The target is alkyl hydroperoxide reductase E from Actinomycetes.

Target sequence: MTSPQGEAAGLEIGSAAPDFELPNQFGEPVRLSSLQGSPVVIVFYPFAFSRICTGELAEIRDRWDVFAASGARVLAVSVDSKFALRAFAEAERYDFPLLADFWPHGEVAKRYGIFDESSGMARRGTFILDREGIVRFRVINPAGEARDLGLYSSALAEIG

Starting nanobody, numbered sequentially along the chain: EVQLVESGGGLVQPGGSLRLSCAASGFTFSYFSMSWVRQAPGKGLEWIGRIWGRDGTRYNPSLQSLVTISRDNSKNTLYLQMNSLRAEDTATYYCARAGFLGPELAYWGQGTTVTVSS

Predicted structure:
């Protein structure tokens, strides 16, 4: 069944991911479309320093071999300012981009259909794009449930 | 423009100690993790360790007892202290910095050569 609002109602597998440009924790712009040619793992999360977010991103850091094997890029996206994200990355030793979807507030999360208007933050949603920017995998977990890295490795293996 | 310049290499006797420096410019040094990597003659690259921000470190387990990485962010300088040196520690030593998209090392210095010989 095809959704009548496919692009507008949310991001479906097989659709082109909406492009965006957001500053990383150093204030340098990262444009999604510039990463075509590599698989891209976009990890939306509510806020820096929460226990679940910290654990999820630490697993990505500690299992970087999973992403390096396929040449994948990882973009972690929250509504925090770049200053909070820099402190977070330094405290937790993250070397992948933490992108600030701060202003307009949560605009990118809204385009991806995973912004929670009642809390003002992104849900725990991950989208994995193939080398042409097409969504091949998605998972959205409740606020209290960490996402399973094993799903990312499986999805990246299928993209090849 | 990112520039990394190593210094402090030279000839040292087995069992000796040596401290290498890496002068960094062209970026906000304190924002980035920094790494040391070495390459013995005829061998591949061997990662030594990484230091984040102010003083968090992680080392190659096989080298952990021999090396200490530190940094002085006020001087934009990365350091590698090596102790109890052996002949197999003869190598060119590089400092390096990751790019913006992950931990992969994108910027490298020219290297400084350490020779451990009696």
């Amino acid at each position: 069944m095809t959704s009548p609002q496919g692009e507008a109602a949310g991001l479906e597998i097989g659709s082109a991911a909406p492009d965006f440009e957001l500053p990383n924790q150093f204030g340098e712009p990262v444009r999604l479309s510039s990463l075509q040619g590599s698989p891209v793992v976009i990890v939306f999360y509510p806020f820096a320093f929460s226990r679940i977010c910290t654990g999820e991103l630490a697993e990505i850091r500690d299992r970087w071999d999973v992403f390096a094997a396929s040449g994948a890029r990882v973009l972690a996206v929250s509504v925090d300012s770049k200053f909070a994200l820099r402190a977070f990355a330094e405290a937790e030793r993250y070397d992948f981009p933490l992108l600030a979807d701060f202003w307009p507030h949560g605009e990118v999360a809204k385009r991806y259909g995973i912004f929670d208007e009642s809390s003002g933050m992104a849900r725990r949603g991950t989208f994995i794009l193939d080398r042409e920017g097409i969504v091949r995998f998605r998972v959205i977990n409740p606020a209290g449930e960490a996402r399973d890295l094993g799903l990312y490795s499986s999805a990246l293996a299928e993209i090849g | 423009e990112v520039q990394l310049v190593e210094s402090g290499g030279g000839l040292v006797q087995p069992g000796g100690s040596l401290r290498l420096s890496c002068a960094a410019s062209g970026f906000t040094f304190s924002y980035f993790s920094m790494s040391w990597v070495r390459q013995a003659p005829g061998k591949g690259l061997e990662w030594i360790g990484r230091i984040w921000g102010r003083d968090g470190t992680r080392y190659n387990p096989s080298l952990q007892s021999l090396v200490t990485i530190s940094r002085d962010n006020s001087k934009n300088t990365l350091y590698l202290q090596m102790n109890s040196l052996r002949a197999e520690d003869t190598a060119t030593y590089y400092c390096a910095r990751a790019g913006f998209l992950g931990p992969e090392l994108a910027y490298w210095g020219q290297g400084t050569t350490v020779t451990v010989s009696s």

Every structure and binding outcome described here is a computational prediction, and none has been measured.

The first candidate is Y31I, in the binder's CDR1, where the tyrosine rests against target F26 and R86. It seems from the prediction that this variant binds about as strongly as the starting design, which remains the incumbent. Isoleucine keeps both neighbors, while binder R50 settles against target D95 and binder L101 against target V30. These extra contacts bring no evident benefit.

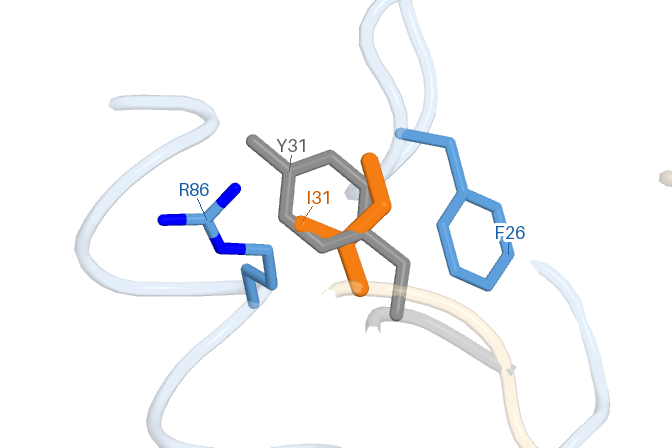
Y31I beside target F26 and R86, with the old side chain in gray, the new one in orange and target residues in blue. Each close-up shows one of several predicted models, with close polar atoms joined by dashes; the description keeps to bonds found in a majority of the models.

A98Q lengthens a CDR3 alanine that has no lasting contact with the target. Following this mutation, the complex shows essentially unchanged predicted binding, and the incumbent stays. The glutamine lies against target D95 and hydrogen bonds to its backbone, and binder E104 gains a salt bridge to target R73. The contacts alone do not explain why nothing improves.

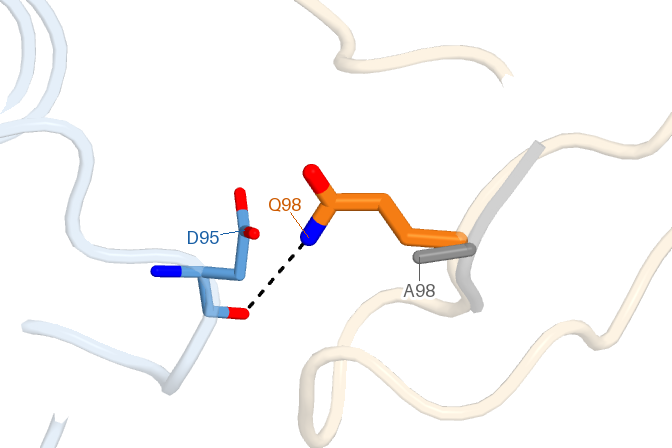
A98Q, shown with target D95.

S33I+F100A changes two loops at once. In CDR1, S33 hydrogen bonds to target D95, and in CDR3, F100 leans on target E28. Modeled together, the mutations appear to enhance binding greatly, and this candidate becomes the incumbent.

I33 now packs against target F26 and D95, and the backbone of A100 hydrogen bonds to target N24. Binder W52 trades its hydrogen bond to target D95 for one to the backbone of target Y94 and also meets target E90, while binder F32 reaches target E28. Binder L101 lets go of target R73, and binder E104 loses its hydrogen bond to target W64. Shedding a bulky ring while adding a branched hydrophobe may let the nanobody seat differently, but neither mutation can be credited alone.

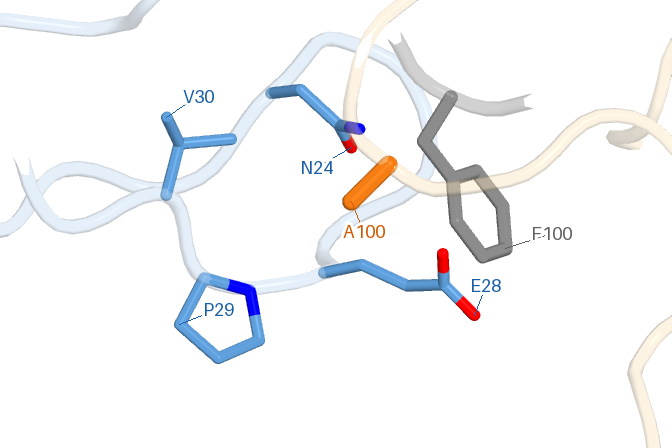
F100A among target N24, E28, P29 and V30.

G53N adds a side chain in CDR2, where the glycine only grazes target E90. The variant is predicted to bind less strongly than the incumbent and is set aside. The asparagine does hydrogen bond to target E90, but that may not repay the cost of fitting a side chain into a tight turn.

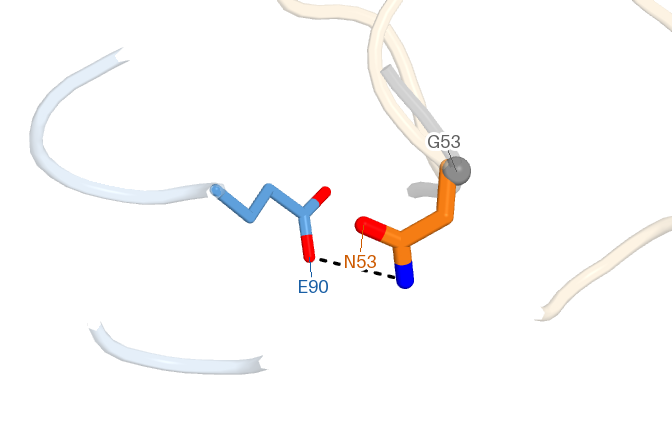
G53N next to target E90.

Y31I returns, now on the S33I+F100A background, in which the tyrosine packs only against target R86. Following the mutation, the complex shows improved computed binding, and Y31I is carried forward. Isoleucine touches target F26 as well as R86, and binder R58 comes to lie against target R93. In the starting design the tyrosine already reached target F26, so the likely difference is that isoleucine now has a missing contact to restore.

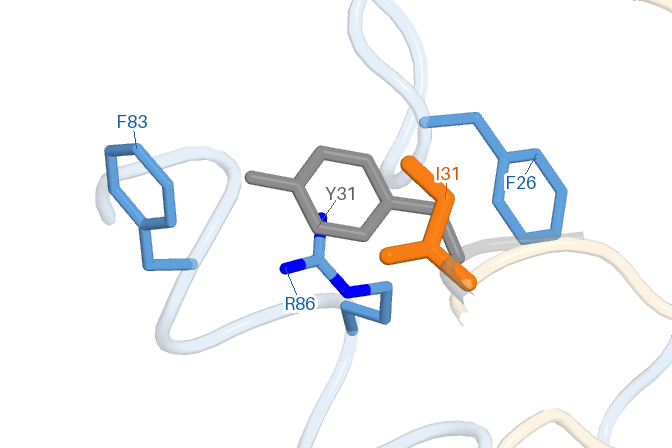
Y31I with target F26, F83 and R86.

T57W replaces a CDR2 threonine whose backbone hydrogen bonds to target R93. In the model it appears to impair binding severely, so threonine stays. The hydrogen bond is gone, and the tryptophan merely brushes that arginine. Since any residue could in principle offer the same backbone atoms, the large ring probably shifts this stretch of chain.

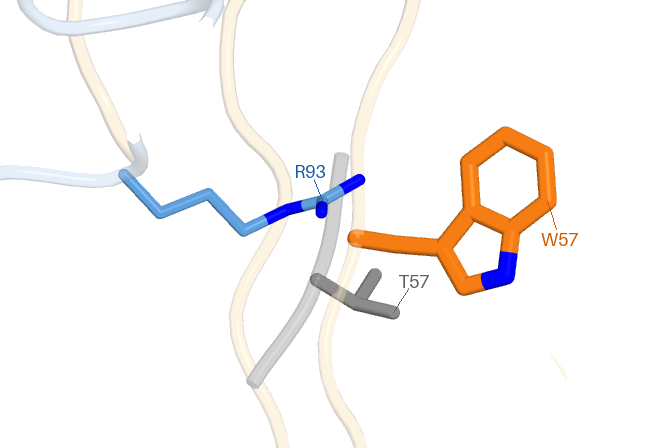
T57W near target R93.

P103W puts an indole in CDR3, where the proline sits against target W64 and D95. It seems that this variant binds less strongly than the incumbent in the prediction, and it is dropped. The new ring still meets target W64 but exchanges target D95 for R73, and binder R58 stops packing against target R93. A compact, rigid proline may hold the loop in a better shape.

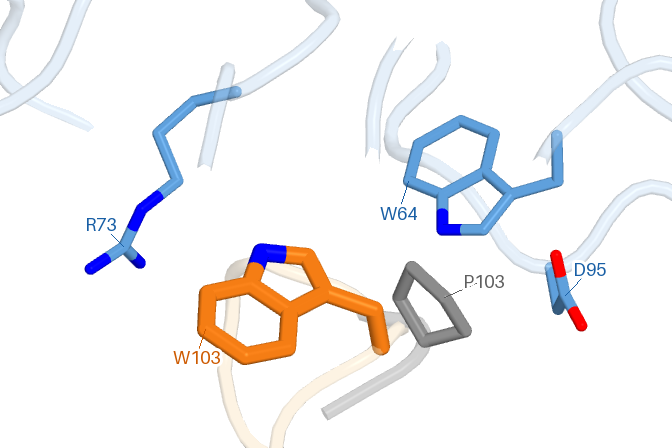
P103W amid target W64, R73 and D95.

A98Q is tried again, with the alanine still making no stable contact in an incumbent that carries Y31I+S33I+F100A. Following the mutation, predicted binding improves, and this candidate takes over. The glutamine once more hydrogen bonds to the backbone of target D95. That bond brought no net gain in the starting design, so its value presumably depends on how the surrounding loops are seated.

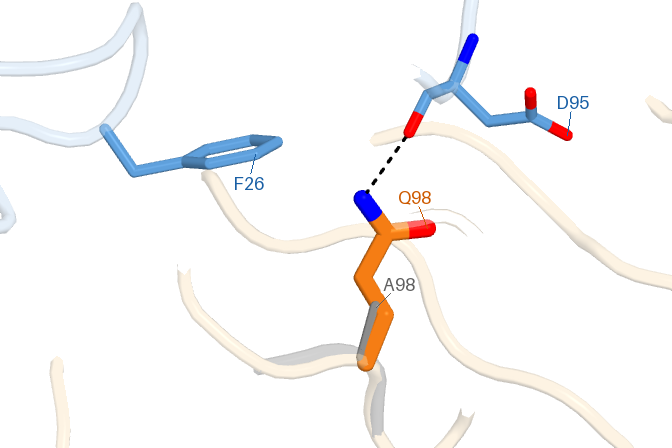
A98Q alongside target F26 and D95.

R50H shortens the CDR2 arginine that forms a salt bridge with target D95. As modeled, it appears to impair binding, and the arginine is retained. Histidine makes no sustained contact, probably being too short and mostly uncharged. Binder W52 also loses its hydrogen bond to the target Y94 backbone, and binder R54 its salt bridge to target E90. Binder R58 moves away from the like charge of target R61, but any relief is evidently insufficient.

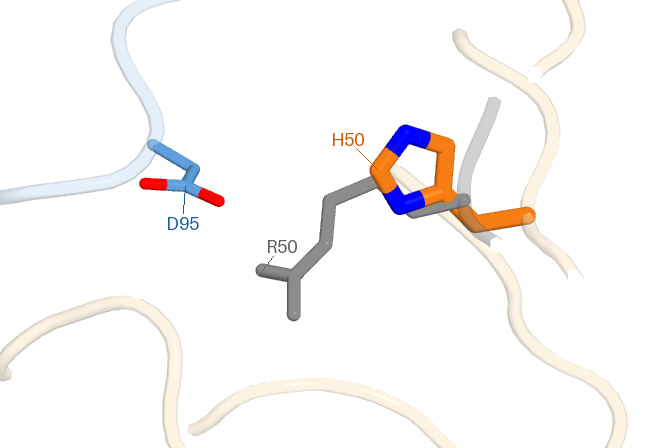
R50H, shown with target D95.

P103V offers a small branched side chain in place of the proline that touches target W64 and D95. The variant is expected to bind less strongly than the incumbent and is not kept. Valine preserves both contacts and even adds a main-chain hydrogen bond to the target D95 backbone. The contacts do not account for the loss, though giving up proline's conformational restraint would fit both this result and P103W.

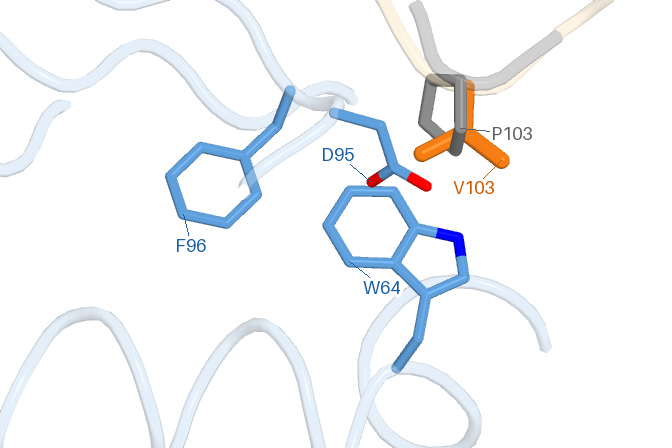
P103V with target W64, D95 and F96.

G102D introduces an acid at a CDR3 glycine that skims target W64, D95, F96 and P97. Following this mutation, the complex shows greatly impaired predicted binding, and the incumbent stands. The variant cannot be placed reliably on the target, so its contacts are unknown. Plausibly there is little room here, and a carboxylate would also be repelled by target D95.

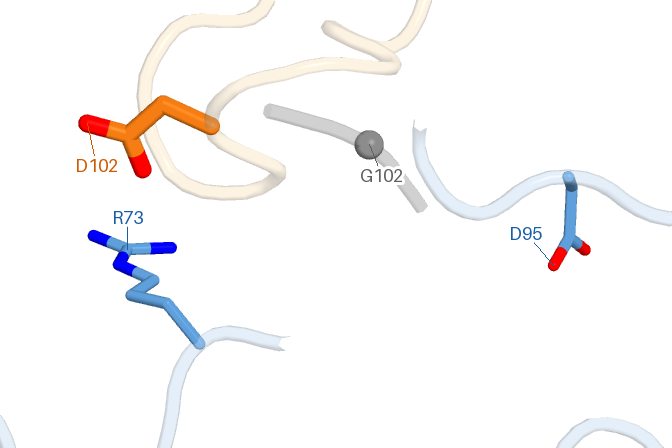
G102D superimposed on the incumbent's pose, with target R73 and D95.

G99K places a long, positive side chain on another CDR3 glycine, one in only faint contact with target E28. The modeled mutation appears to weaken binding sharply and is discarded. A lysine might have paired with that glutamate, but no trustworthy pose emerges. The glycine may be needed for the fold of the loop more than for anything it touches.

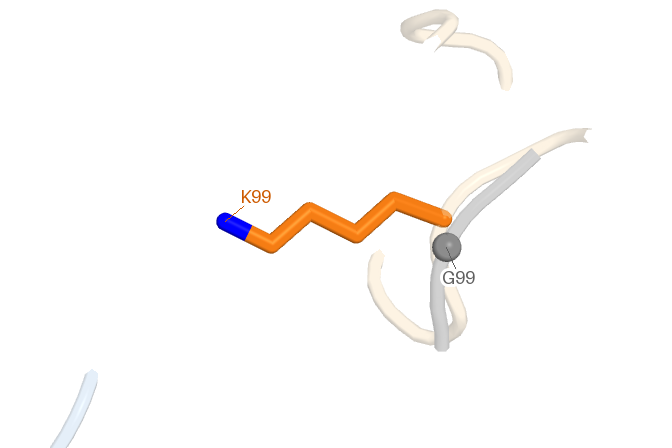
G99K, with no target residue near enough to be drawn.

F32W enlarges the CDR1 ring that lies against target F26 and E28. It seems that the variant binds about as strongly as the incumbent in the model, so phenylalanine remains. Tryptophan keeps the same partners, while binder R97 loses its salt bridge to target E28. The site apparently accepts either aromatic residue without rewarding the extra size.

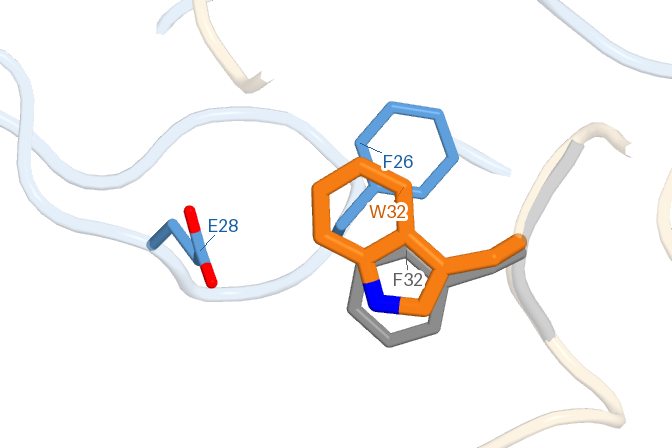
F32W beside target F26 and E28.

A100P+P103L moves the proline within CDR3. A100 rests on target E28 and hydrogen bonds through its backbone to target N24, while P103 contacts target W64 and D95. Following the pair of mutations, computed binding is impaired, and neither is adopted. Both new residues retain those contacts, which leaves the decline unexplained. It agrees with the other replacements of P103, but A100P could also contribute.

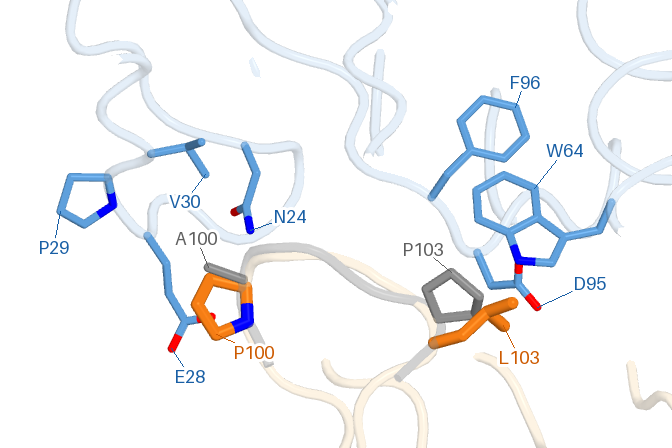
A100P+P103L with target N24, E28, P29, V30, W64, D95 and F96.

G53L+A100N enlarges two small residues, the glycine at the edge of target E90 and the alanine that engages target N24 and E28. The modeled combination appears to impair binding heavily, and the incumbent is unchanged.

L53 packs against target R86 and E90, with a backbone hydrogen bond to the latter. N100 keeps the alanine's contacts, reaches target V30 and hydrogen bonds to the target P29 backbone. However, binder W52 loses both its packing and its hydrogen bond with target Y94, and binder R58 parts from target R61. The added bulk may lever CDR2 out of position, although the blame cannot be divided between the mutations.

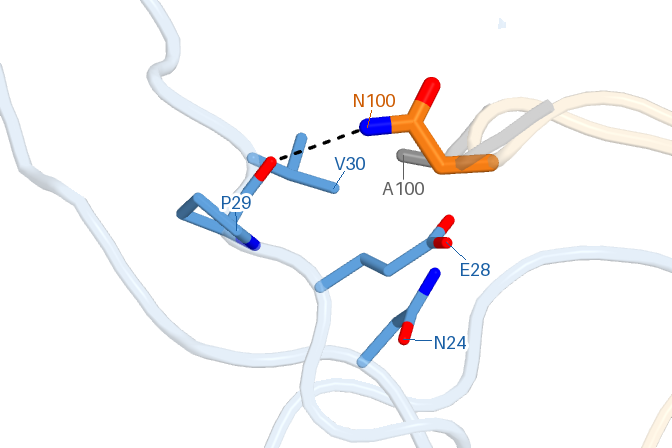
A100N among target N24, E28, P29 and V30.

R58W removes a CDR2 arginine that lies along target R93 and close to the positive charge of target R61. The variant is predicted to bind less strongly than the incumbent, so R58 stays. The potential repulsion disappears, but tryptophan finds no steady partner, and binder W52 no longer packs against target Y94. The flexible arginine's packing may be worth more than its charge costs.

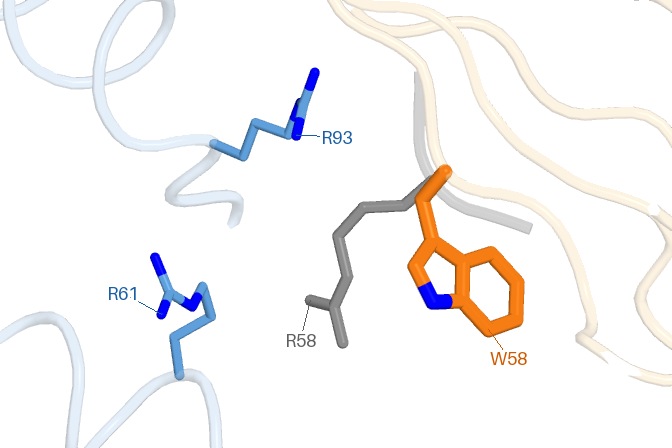
R58W near target R61 and R93.

W52L replaces the CDR2 tryptophan that nestles against target E90, R93 and Y94 and hydrogen bonds to the Y94 backbone. Following this mutation, the complex shows far weaker predicted binding, and the candidate is rejected. Leucine holds none of those contacts, binder I33 comes off target F26 and D95, and binder R58 has target R93 instead of R61 as its like-charged neighbor. The indole, with its broad face and NH donor, probably anchors the neighboring loop as well as its own.

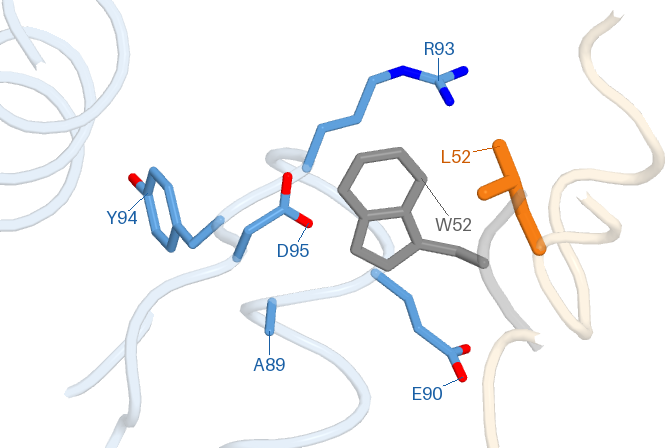
W52L with target A89, E90, R93, Y94 and D95.

A100E puts an acid where alanine touches target E28 and makes its backbone hydrogen bond to target N24. In the model this appears to impair binding drastically, and alanine is kept. No dependable pose is available to inspect, but repulsion from target E28 is a reasonable inference, perhaps compounded by the longer side chain.

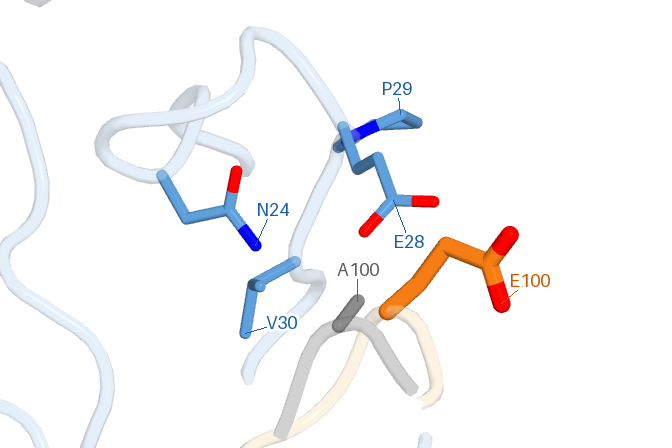
A100E overlaid on the incumbent's pose, with target N24, E28, P29 and V30.

The best design of the series is Y31I+S33I+A98Q+F100A. It is predicted to bind far more strongly than the starting nanobody, and its interface is modeled with confidence.

Final sequence: EVQLVESGGGLVQPGGSLRLSCAASGFTFSIFIMSWVRQAPGKGLEWIGRIWGRDGTRYNPSLQSLVTISRDNSKNTLYLQMNSLRAEDTATYYCARQGALGPELAYWGQGTTVTVSS

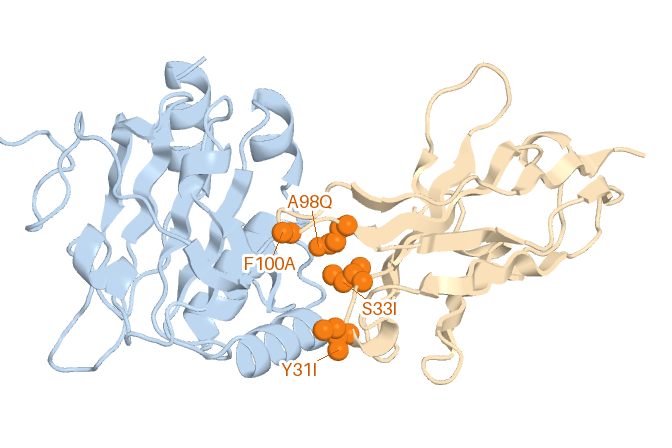
The whole final complex, with the target in pale blue, the binder in pale orange and the side chains that differ from the start as orange spheres.

The predictions favor a binder that surrounds target F26 with hydrophobic side chains: isoleucines at 31 and 33, and an aromatic ring at 32, where phenylalanine suffices. They also favor engaging target D95 from several sides, with binder R50 pairing with its charge, Q98 bonding to its backbone, and I33 and P103 packing against it. Context matters, since I31 and Q98 help only in backgrounds that already contain S33I+F100A.

In CDR2, the models prefer tryptophan at 52, set against target E90, R93 and Y94, along with threonine at 57 and arginine at 58. In CDR3, the favored design has a small alanine at 100 with its backbone bonded to target N24, leucine at 101 against target V30 and L35, and proline at 103 against target W64. Binder R54, R97 and E104 form salt bridges with target E90, E28 and R73 respectively, though these residues, like L101, are not tested by mutation.

The predictions argue against adding side chains to binder glycines 53, 99 and 102, placing acids near target E28 or D95, and replacing binder R50, W52 or P103. A new hydrogen bond or a larger side chain is no guarantee of better computed binding, and the variants that fare best appear to be those that add contact while leaving the loops well seated.